Q: The target is a carrier domain-containing protein from Chloroflexota: MPSQIDQPLVEEIQALLADAMKVPIEMVTADLTFGDLPQWDSLGHMEILMRLEEKYGVEVNAETIARLVSIPEILQFLKENEHE

The starting binder is this nanobody, numbered sequentially along its chain: QVQLVESGGGLVQAGGSLRLSCAASGRIEDVDFIGWFRQAQGKEREFVATIGLREPGTYYTNSVKGRFTISRDDATNTVYLQMNSLKPEDTAIYYCAAFEFRVDREYGYPEIEIYWGQGTQVTVSS

This is the structural model for those sequences.
Amino acid sequence: MPSQIDQPLVEEIQALLADAMKVPIEMVTADLTFGDLPQWDSLGHMEILMRLEEKYGVEVNAETIARLVSIPEILQFLKENEHE
Amino acid sequence: QVQLVESGGGLVQAGGSLRLSCAASGRIEDVDFIGWFRQAQGKEREFVATIGLREPGTYYTNSVKGRFTISRDDATNTVYLQMNSLKPEDTAIYYCAAFEFRVDREYGYPEIEIYWGQGTQVTVSS
């Protein structure tokens, strides 16, 4: 689970996912994972990744497609690349 | 348990076209999507395009939009990459990859299996 220090970034990620999946923000929990919602399927996954690329500069490749499958993983990835 | 065989690479002049094929066999019913990736000499393998197998949808990296088209033929379990208006910077080994997302119902955490082909060389001369 993300810490309170990470809360603003988690909220940004939650909003991005809700918009990408076209679901109410209330459905996007801070630990949401691929498959938890029917809208987070293979199509939704690619939409999320393309939006992460646009907003945060996340490189879309085999590693990020396979890794960024939950909000905690997305948060951890962004934190690892924050000081670039 | 998914096997992928790429074909269709070769040498082509700038402005030309090639069509790559990725023939898939084995347990393809469990594959979520197939994508094309490429690796130029001295660079990391990069995303080119994907096509969903469970849900329809295509996505492309910006540098190939409008020039490349990914498609599928379910009768032959083959995914194609039609490459038009080729440029020297498209020179790379092109790989197809199949992605299978498995969700552990107890924990809800996906396990990702990636199956790679052997690659096919595309060389675009100026």

A: All structures and binding outcomes here are computed, and none has been measured.

Q: Is Gly108Arg in the binder expected to enhance or reduce affinity?

A: Neither: the prediction is about level, so the starting design remains the parent sequence. This CDR3 glycine only grazes the target's Phe34. Arginine forms a salt bridge with target Asp36 and a hydrogen bond to the backbone of target Asp31, but solvent may compete for these groups and cancel the gain.

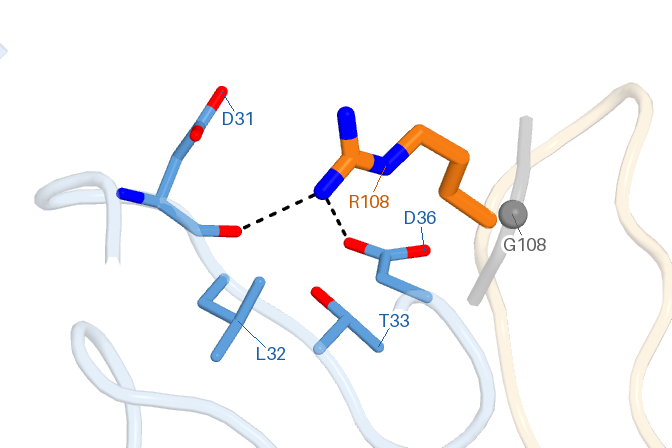
Gly108Arg near target Asp31, Leu32, Thr33 and Asp36, with the old side chain gray, the new one orange and target residues blue. Throughout, dashed lines are the polar contacts of just the one model drawn; some don't hold up in repeat predictions, and the text doesn't count them.

Q: Explain what Tyr59Ala/Phe99Gly/Pro110Ser does to binding.

A: It severely impairs predicted binding. The CDR2 tyrosine lies across target Leu43, Met46, Glu47 and Met50 and hydrogen-bonds to Glu47, while alanine hardly reaches that helix. In CDR3, Gly99 gives up target Ala62 and Ile65, and Ser110 keeps target Val69 but loses Thr33 and Phe34. The binder shifts, probably because so much nonpolar surface disappears.

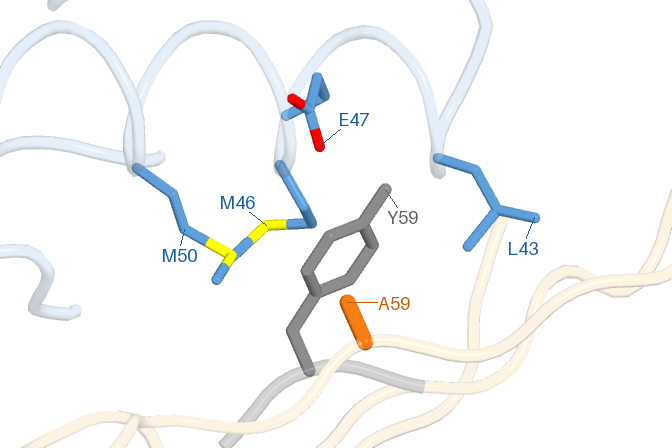
Tyr59Ala beside target Leu43, Met46, Glu47 and Met50.

Q: Does Gly108Tyr/Tyr109Lys/Ile112Tyr compromise binding relative to the parent sequence?

A: Yes, badly, in the prediction. Of these CDR3 residues, Tyr108 finds no lasting partner, Lys109 loses the tyrosine's contact with target Glu73, and Tyr112 retains target Ala66 but not Val69. Binder Phe101 also leaves target His45, so the loop may be seated less well.

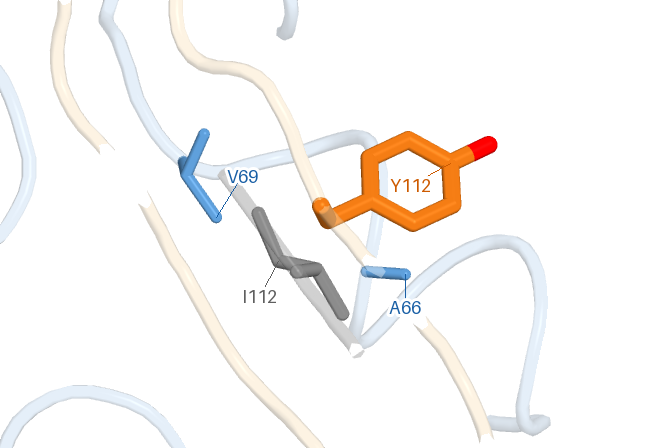
Ile112Tyr beside target Ala66 and Val69.

Q: How does Gly52Ala change affinity for the target?

A: It is predicted to raise it, and this becomes the parent sequence. The CDR2 glycine has no stable contact, and alanine only brushes target Leu43. Elsewhere, binder Asp32 gains a hydrogen bond to target Ser42, binder Phe33 reaches Leu43, and framework Phe47 pairs backbones with target Val60. Some contacts go, including those of binder Phe37 and Phe99 with target Ala62. The methyl group may help indirectly by steadying the loop.

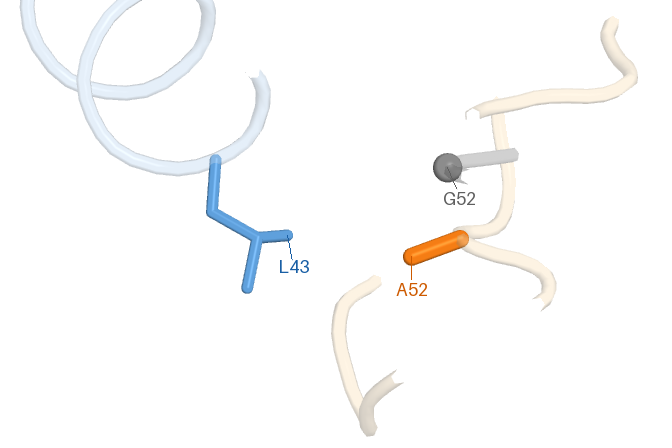
Gly52Ala beside target Leu43.

Q: What's the predicted effect of Asp32Ser/Phe33His/Pro56Phe on binding?

A: Negative, strongly so. In CDR1, Ser32 loses the aspartate's hydrogen bond to target Ser42, and the more polar His33 keeps target Ser42 and Met46 but loses Leu43. In CDR2, Phe56 only skims Leu43, as proline does, so it offers little apparent compensation.

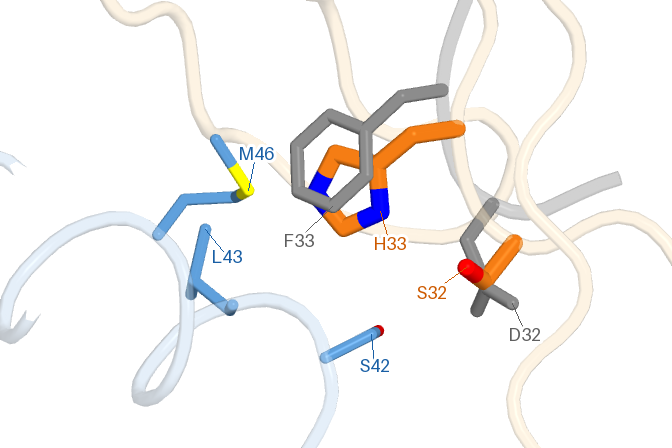
Phe33His and Asp32Ser near target Ser42, Leu43 and Met46.

Q: Is Tyr59Arg expected to enhance or reduce affinity?

A: It is expected to reduce it. Arginine forms a salt bridge with target Glu47 and still touches Met50, but abandons target Leu43 and Met46. Binder Phe33 also loses Leu43. Covering this largely hydrophobic patch seems to matter more than pairing with its charge.

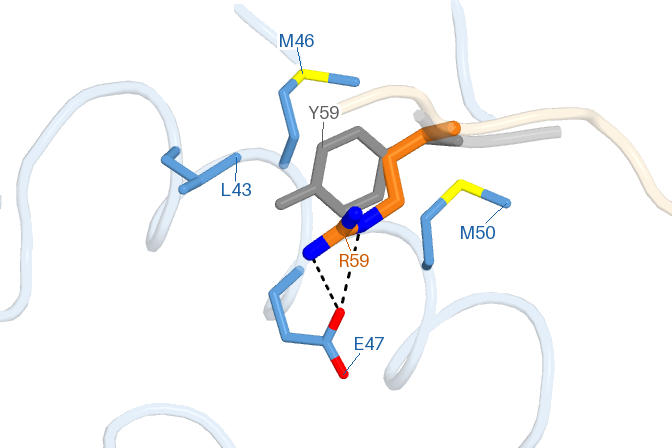
Tyr59Arg beside target Leu43, Met46, Glu47 and Met50.

Q: Explain what Glu55Arg/Phe99Val/Gly108Arg does to binding.

A: It enhances predicted binding and gives the next parent sequence. Glu55 in CDR2 sits near the like-charged target Asp41, whereas arginine forms a salt bridge there and a hydrogen bond to target Ser42. Val99 gives up target Ile65, and Arg108 pairs with target Asp36. Since Gly108Arg alone was neutral earlier, relief of the repulsion is a plausible explanation, though this trial doesn't isolate it.

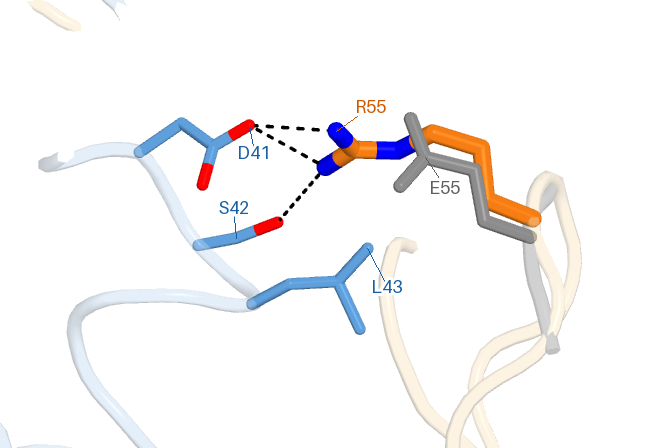
Glu55Arg beside target Asp41, Ser42 and Leu43.

Q: Does Thr50Arg/Ile112Phe/Ile114Phe compromise binding?

A: Yes, severely in the prediction, which yields no reliable complex. In the parent sequence, CDR2 Thr50 lies just beside target Met46, while CDR3 Ile112 and Ile114 rest against target Ile65, Ala66 and Ala62. Larger side chains may crowd these sites, but there are no trustworthy new contacts to check.

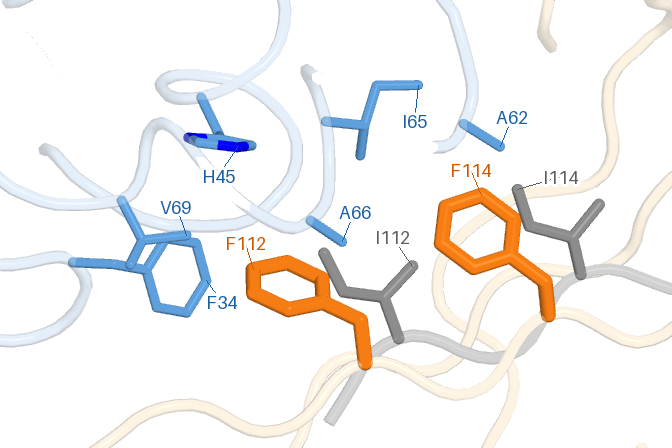
Ile112Phe and Ile114Phe near target Phe34, His45, Ala62, Ile65, Ala66 and Val69.

Q: How does Ala52Tyr/Tyr59His/Arg108Asp change affinity?

A: The prediction is that it lowers it. Tyr52 adds contact with target Ser42, Leu43 and Met46, but binder Phe33 loses Leu43. His59 hydrogen-bonds to target Glu47 while letting go of Met46. Asp108 loses the salt bridge to target Asp36, as expected of another acid. Together the losses appear to outweigh the additions.

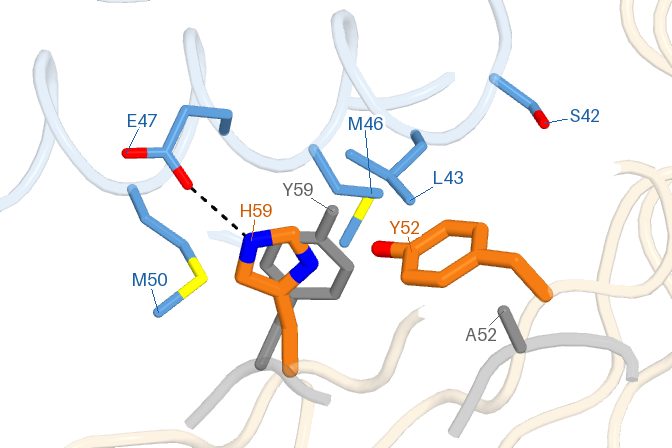
Tyr59His and Ala52Tyr near target Ser42, Leu43, Met46, Glu47 and Met50.

Q: What's the predicted effect of Asp32Thr/Arg108Gln/Pro110Tyr?

A: Negative, by a wide margin. Thr32 loses the hydrogen bond to target Ser42, uncharged Gln108 drops the salt bridge to target Asp36, and Tyr110 keeps target Phe34 but not Val69. Both CDR1 and CDR3 lose contacts, so no single substitution can be blamed.

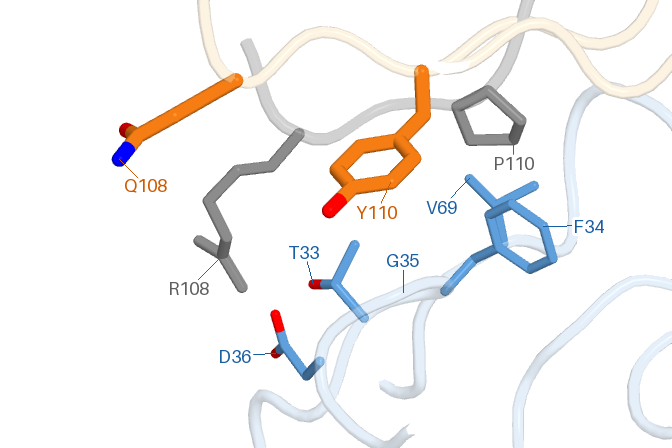
Pro110Tyr and Arg108Gln near target Thr33, Phe34, Gly35, Asp36 and Val69.

Q: Is Phe101Leu expected to enhance or reduce affinity?

A: It is expected to reduce it sharply. Leucine touches target Phe34, Ser42 and His45 just as the CDR3 phenylalanine does, and contacts elsewhere are both gained and lost, so they don't explain the size of the drop. A flat ring may fit between the target's aromatic side chains better than a branched chain.

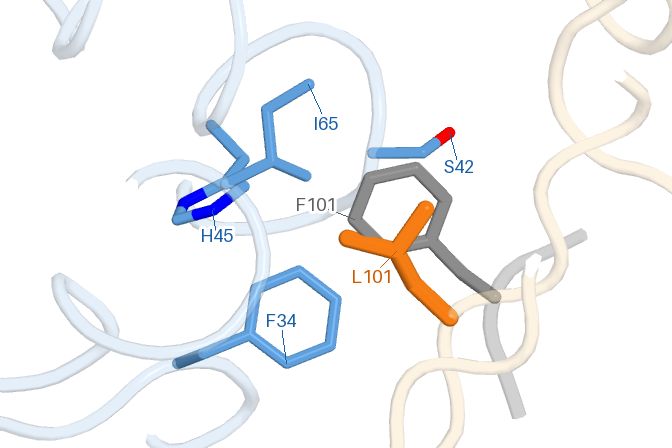
Phe101Leu beside target Phe34, Ser42, His45 and Ile65.

Q: Explain what Phe33Pro/Ile112Leu/Ile114Gly does to binding.

A: It greatly impairs predicted binding, leaving the binder without a dependable placement. Proline removes the ring that covers target Ser42, Leu43 and Met46, leucine reshapes the side chain facing target Ile65 and Ala66, and glycine removes the one facing target Ala62. Lost hydrophobic packing and altered loop shapes could both contribute.

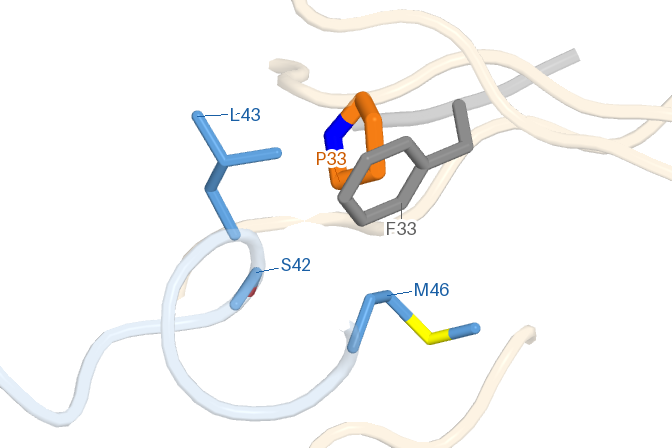
Phe33Pro beside target Ser42, Leu43 and Met46.

Q: Does Tyr109Val compromise binding?

A: No, it is predicted to roughly match the parent sequence, which is retained. Valine gives up the tyrosine's contacts with target Thr33 and Val69, and binder Ile112 leaves target Ala66, while framework Asn62 settles against target Glu53. This CDR3 ring seems dispensable.

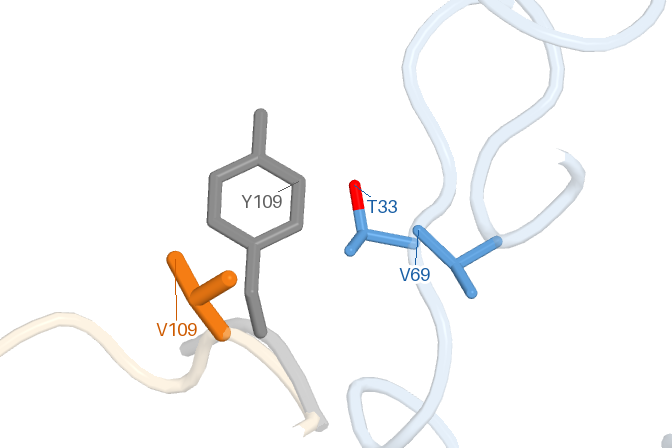
Tyr109Val near target Thr33 and Val69.

Q: How does Phe33Trp/Phe101Tyr/Ile112Tyr change affinity?

A: Predicted affinity falls steeply, and no credible binding arrangement emerges. Each substitution adds bulk and a polar group, at sites facing target Met46, His45 and Ile65 respectively. Those sites may lack room, though their separate effects are unknown.

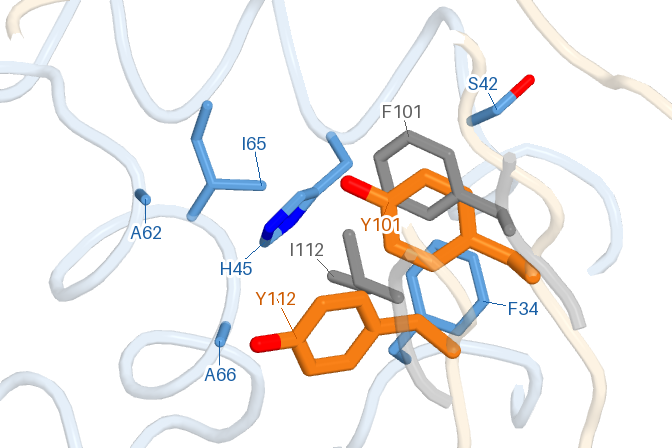
Phe101Tyr and Ile112Tyr near target Phe34, Ser42, His45, Ala62, Ile65 and Ala66.

Q: What's the predicted effect of Arg55Tyr/Tyr109Ser/Pro110Trp?

A: Negative. Tyr55 still touches target Leu43 but loses the salt bridge to Asp41 and the hydrogen bond to Ser42. Ser109 has no stable contact, while Trp110 adds target Thr33 to Phe34 and Val69. Since valine is tolerated at binder position 109, the lost charge pair is a reasonable suspect, although tryptophan's bulk could also matter.

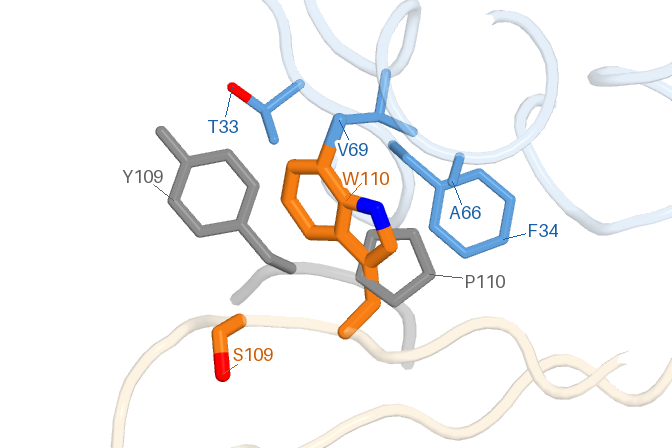
Pro110Trp and Tyr109Ser near target Thr33, Phe34, Ala66 and Val69.

Q: Is Phe33Leu expected to enhance or reduce affinity?

A: It is expected to reduce it. Leucine keeps target Ser42 and Met46 but falls short of Leu43, and neighboring binder Asp32 loses its hydrogen bond to Ser42. Binder Tyr59 regains a hydrogen bond to target Glu47, apparently not enough to compensate. Hydrophobicity alone seems insufficient without phenylalanine's shape.

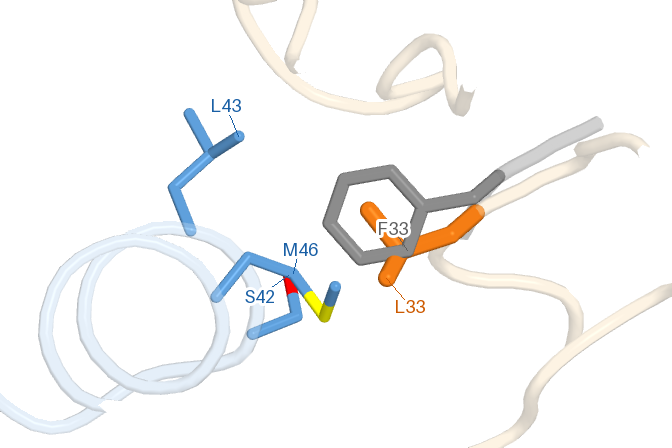
Phe33Leu beside target Ser42, Leu43 and Met46.

Q: Explain what Tyr59Phe/Val103Tyr/Pro110Ala does to binding.

A: It enhances predicted binding and becomes the parent sequence. Phe59 loses a hydrogen bond to the backbone of target Leu43 but covers the same patch. In CDR3, Tyr103 extends valine's contact with target Phe34 to Gly35 and hydrogen-bonds to Asp36, while Ala110 preserves contact with Phe34 and Val69. Binder Arg108 also gains a hydrogen bond to target Thr33. A closer fit to this target loop may explain the improvement, but the credit can't be divided.

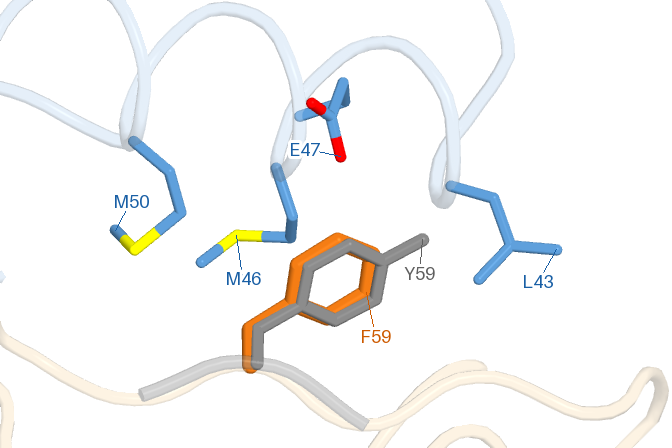
Tyr59Phe beside target Leu43, Met46, Glu47 and Met50.

Q: Does Asp30Asn compromise binding?

A: No, the prediction is about level, and the parent sequence stays. Neither side chain at this CDR1 position makes lasting contact with the target, which probably explains why removing the charge matters little.

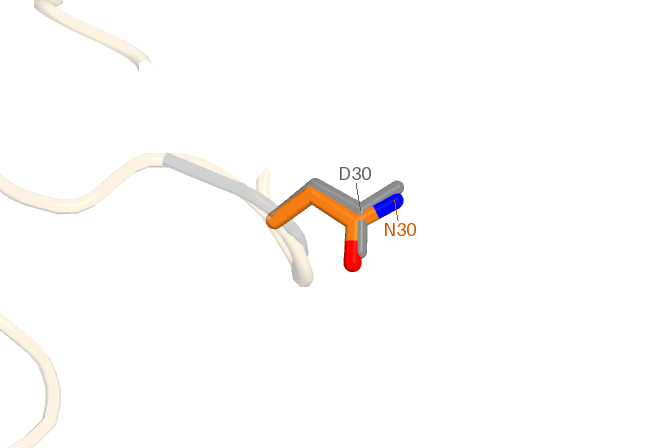
Asp30Asn, with no target residue close enough to be drawn.

Q: How does Phe33Tyr/Phe59Leu/Arg108His change affinity?

A: It is predicted to lower it greatly. Tyr33 loses target Leu43, and Leu59 loses target Glu47. His108 hydrogen-bonds to target Asp36 but lacks arginine's salt bridge and its bonds to target Asp31 and Thr33. Binder Asp32 also loses its bond to target Ser42, suggesting a looser fit in several places.

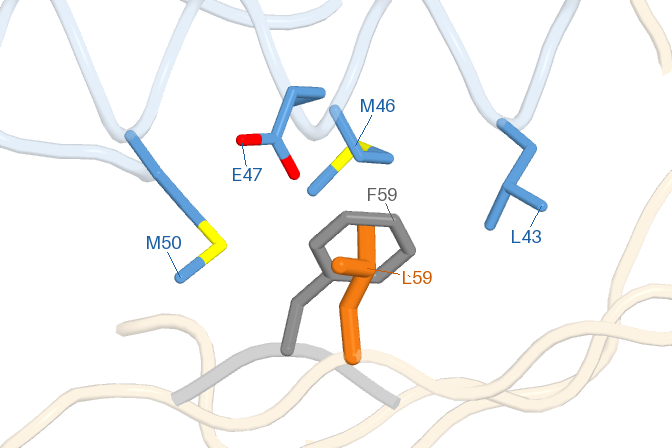
Phe59Leu beside target Leu43, Met46, Glu47 and Met50.

Q: Which design comes out best overall?

A: The one carrying Gly52Ala/Glu55Arg/Tyr59Phe/Phe99Val/Val103Tyr/Gly108Arg/Pro110Ala. It is predicted to bind far better than the start, with a confidently modelled interface: QVQLVESGGGLVQAGGSLRLSCAASGRIEDVDFIGWFRQAQGKEREFVATIALRRPGTFYTNSVKGRFTISRDDATNTVYLQMNSLKPEDTAIYYCAAVEFRYDREYRYAEIEIYWGQGTQVTVSS

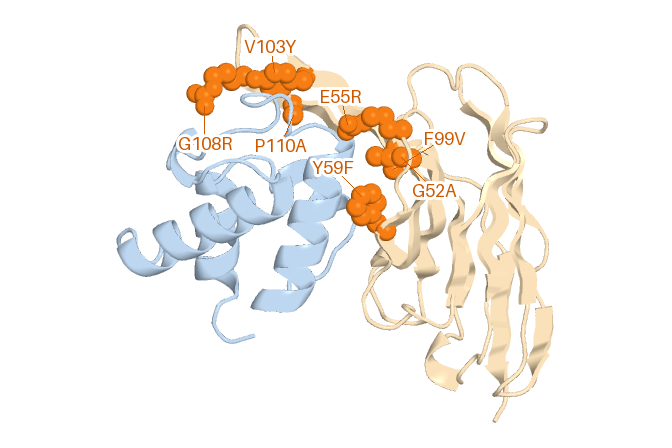
The final complex, with the target pale blue, the binder pale orange and side chains that differ from the start as orange spheres.

Q: What does this target want from a binder?

A: The predictions favor aromatic cover for the target's Leu43, Met46 and Met50, supplied by binder Phe33, framework Phe47 and phenylalanine or tyrosine at 59. They also favor binder Phe101 against target Phe34 and His45. Leucine at 33 or 101 and arginine at 59 each weaken predicted binding on their own.

Around that core, they favor alanine at binder position 52. Less certainly, because the evidence comes from combined substitutions, they favor binder Asp32 bonding to target Ser42, Arg55 facing target Asp41, and Tyr103 and Arg108 at target Asp36. Binder positions 30 and 109 tolerate the single changes tried.

The predictions argue against placing acids opposite the target's aspartates or trading hydrophobic cover for a salt bridge. The isoleucines at binder positions 112 and 114 look best left alone, since every combination that changes them fares far worse.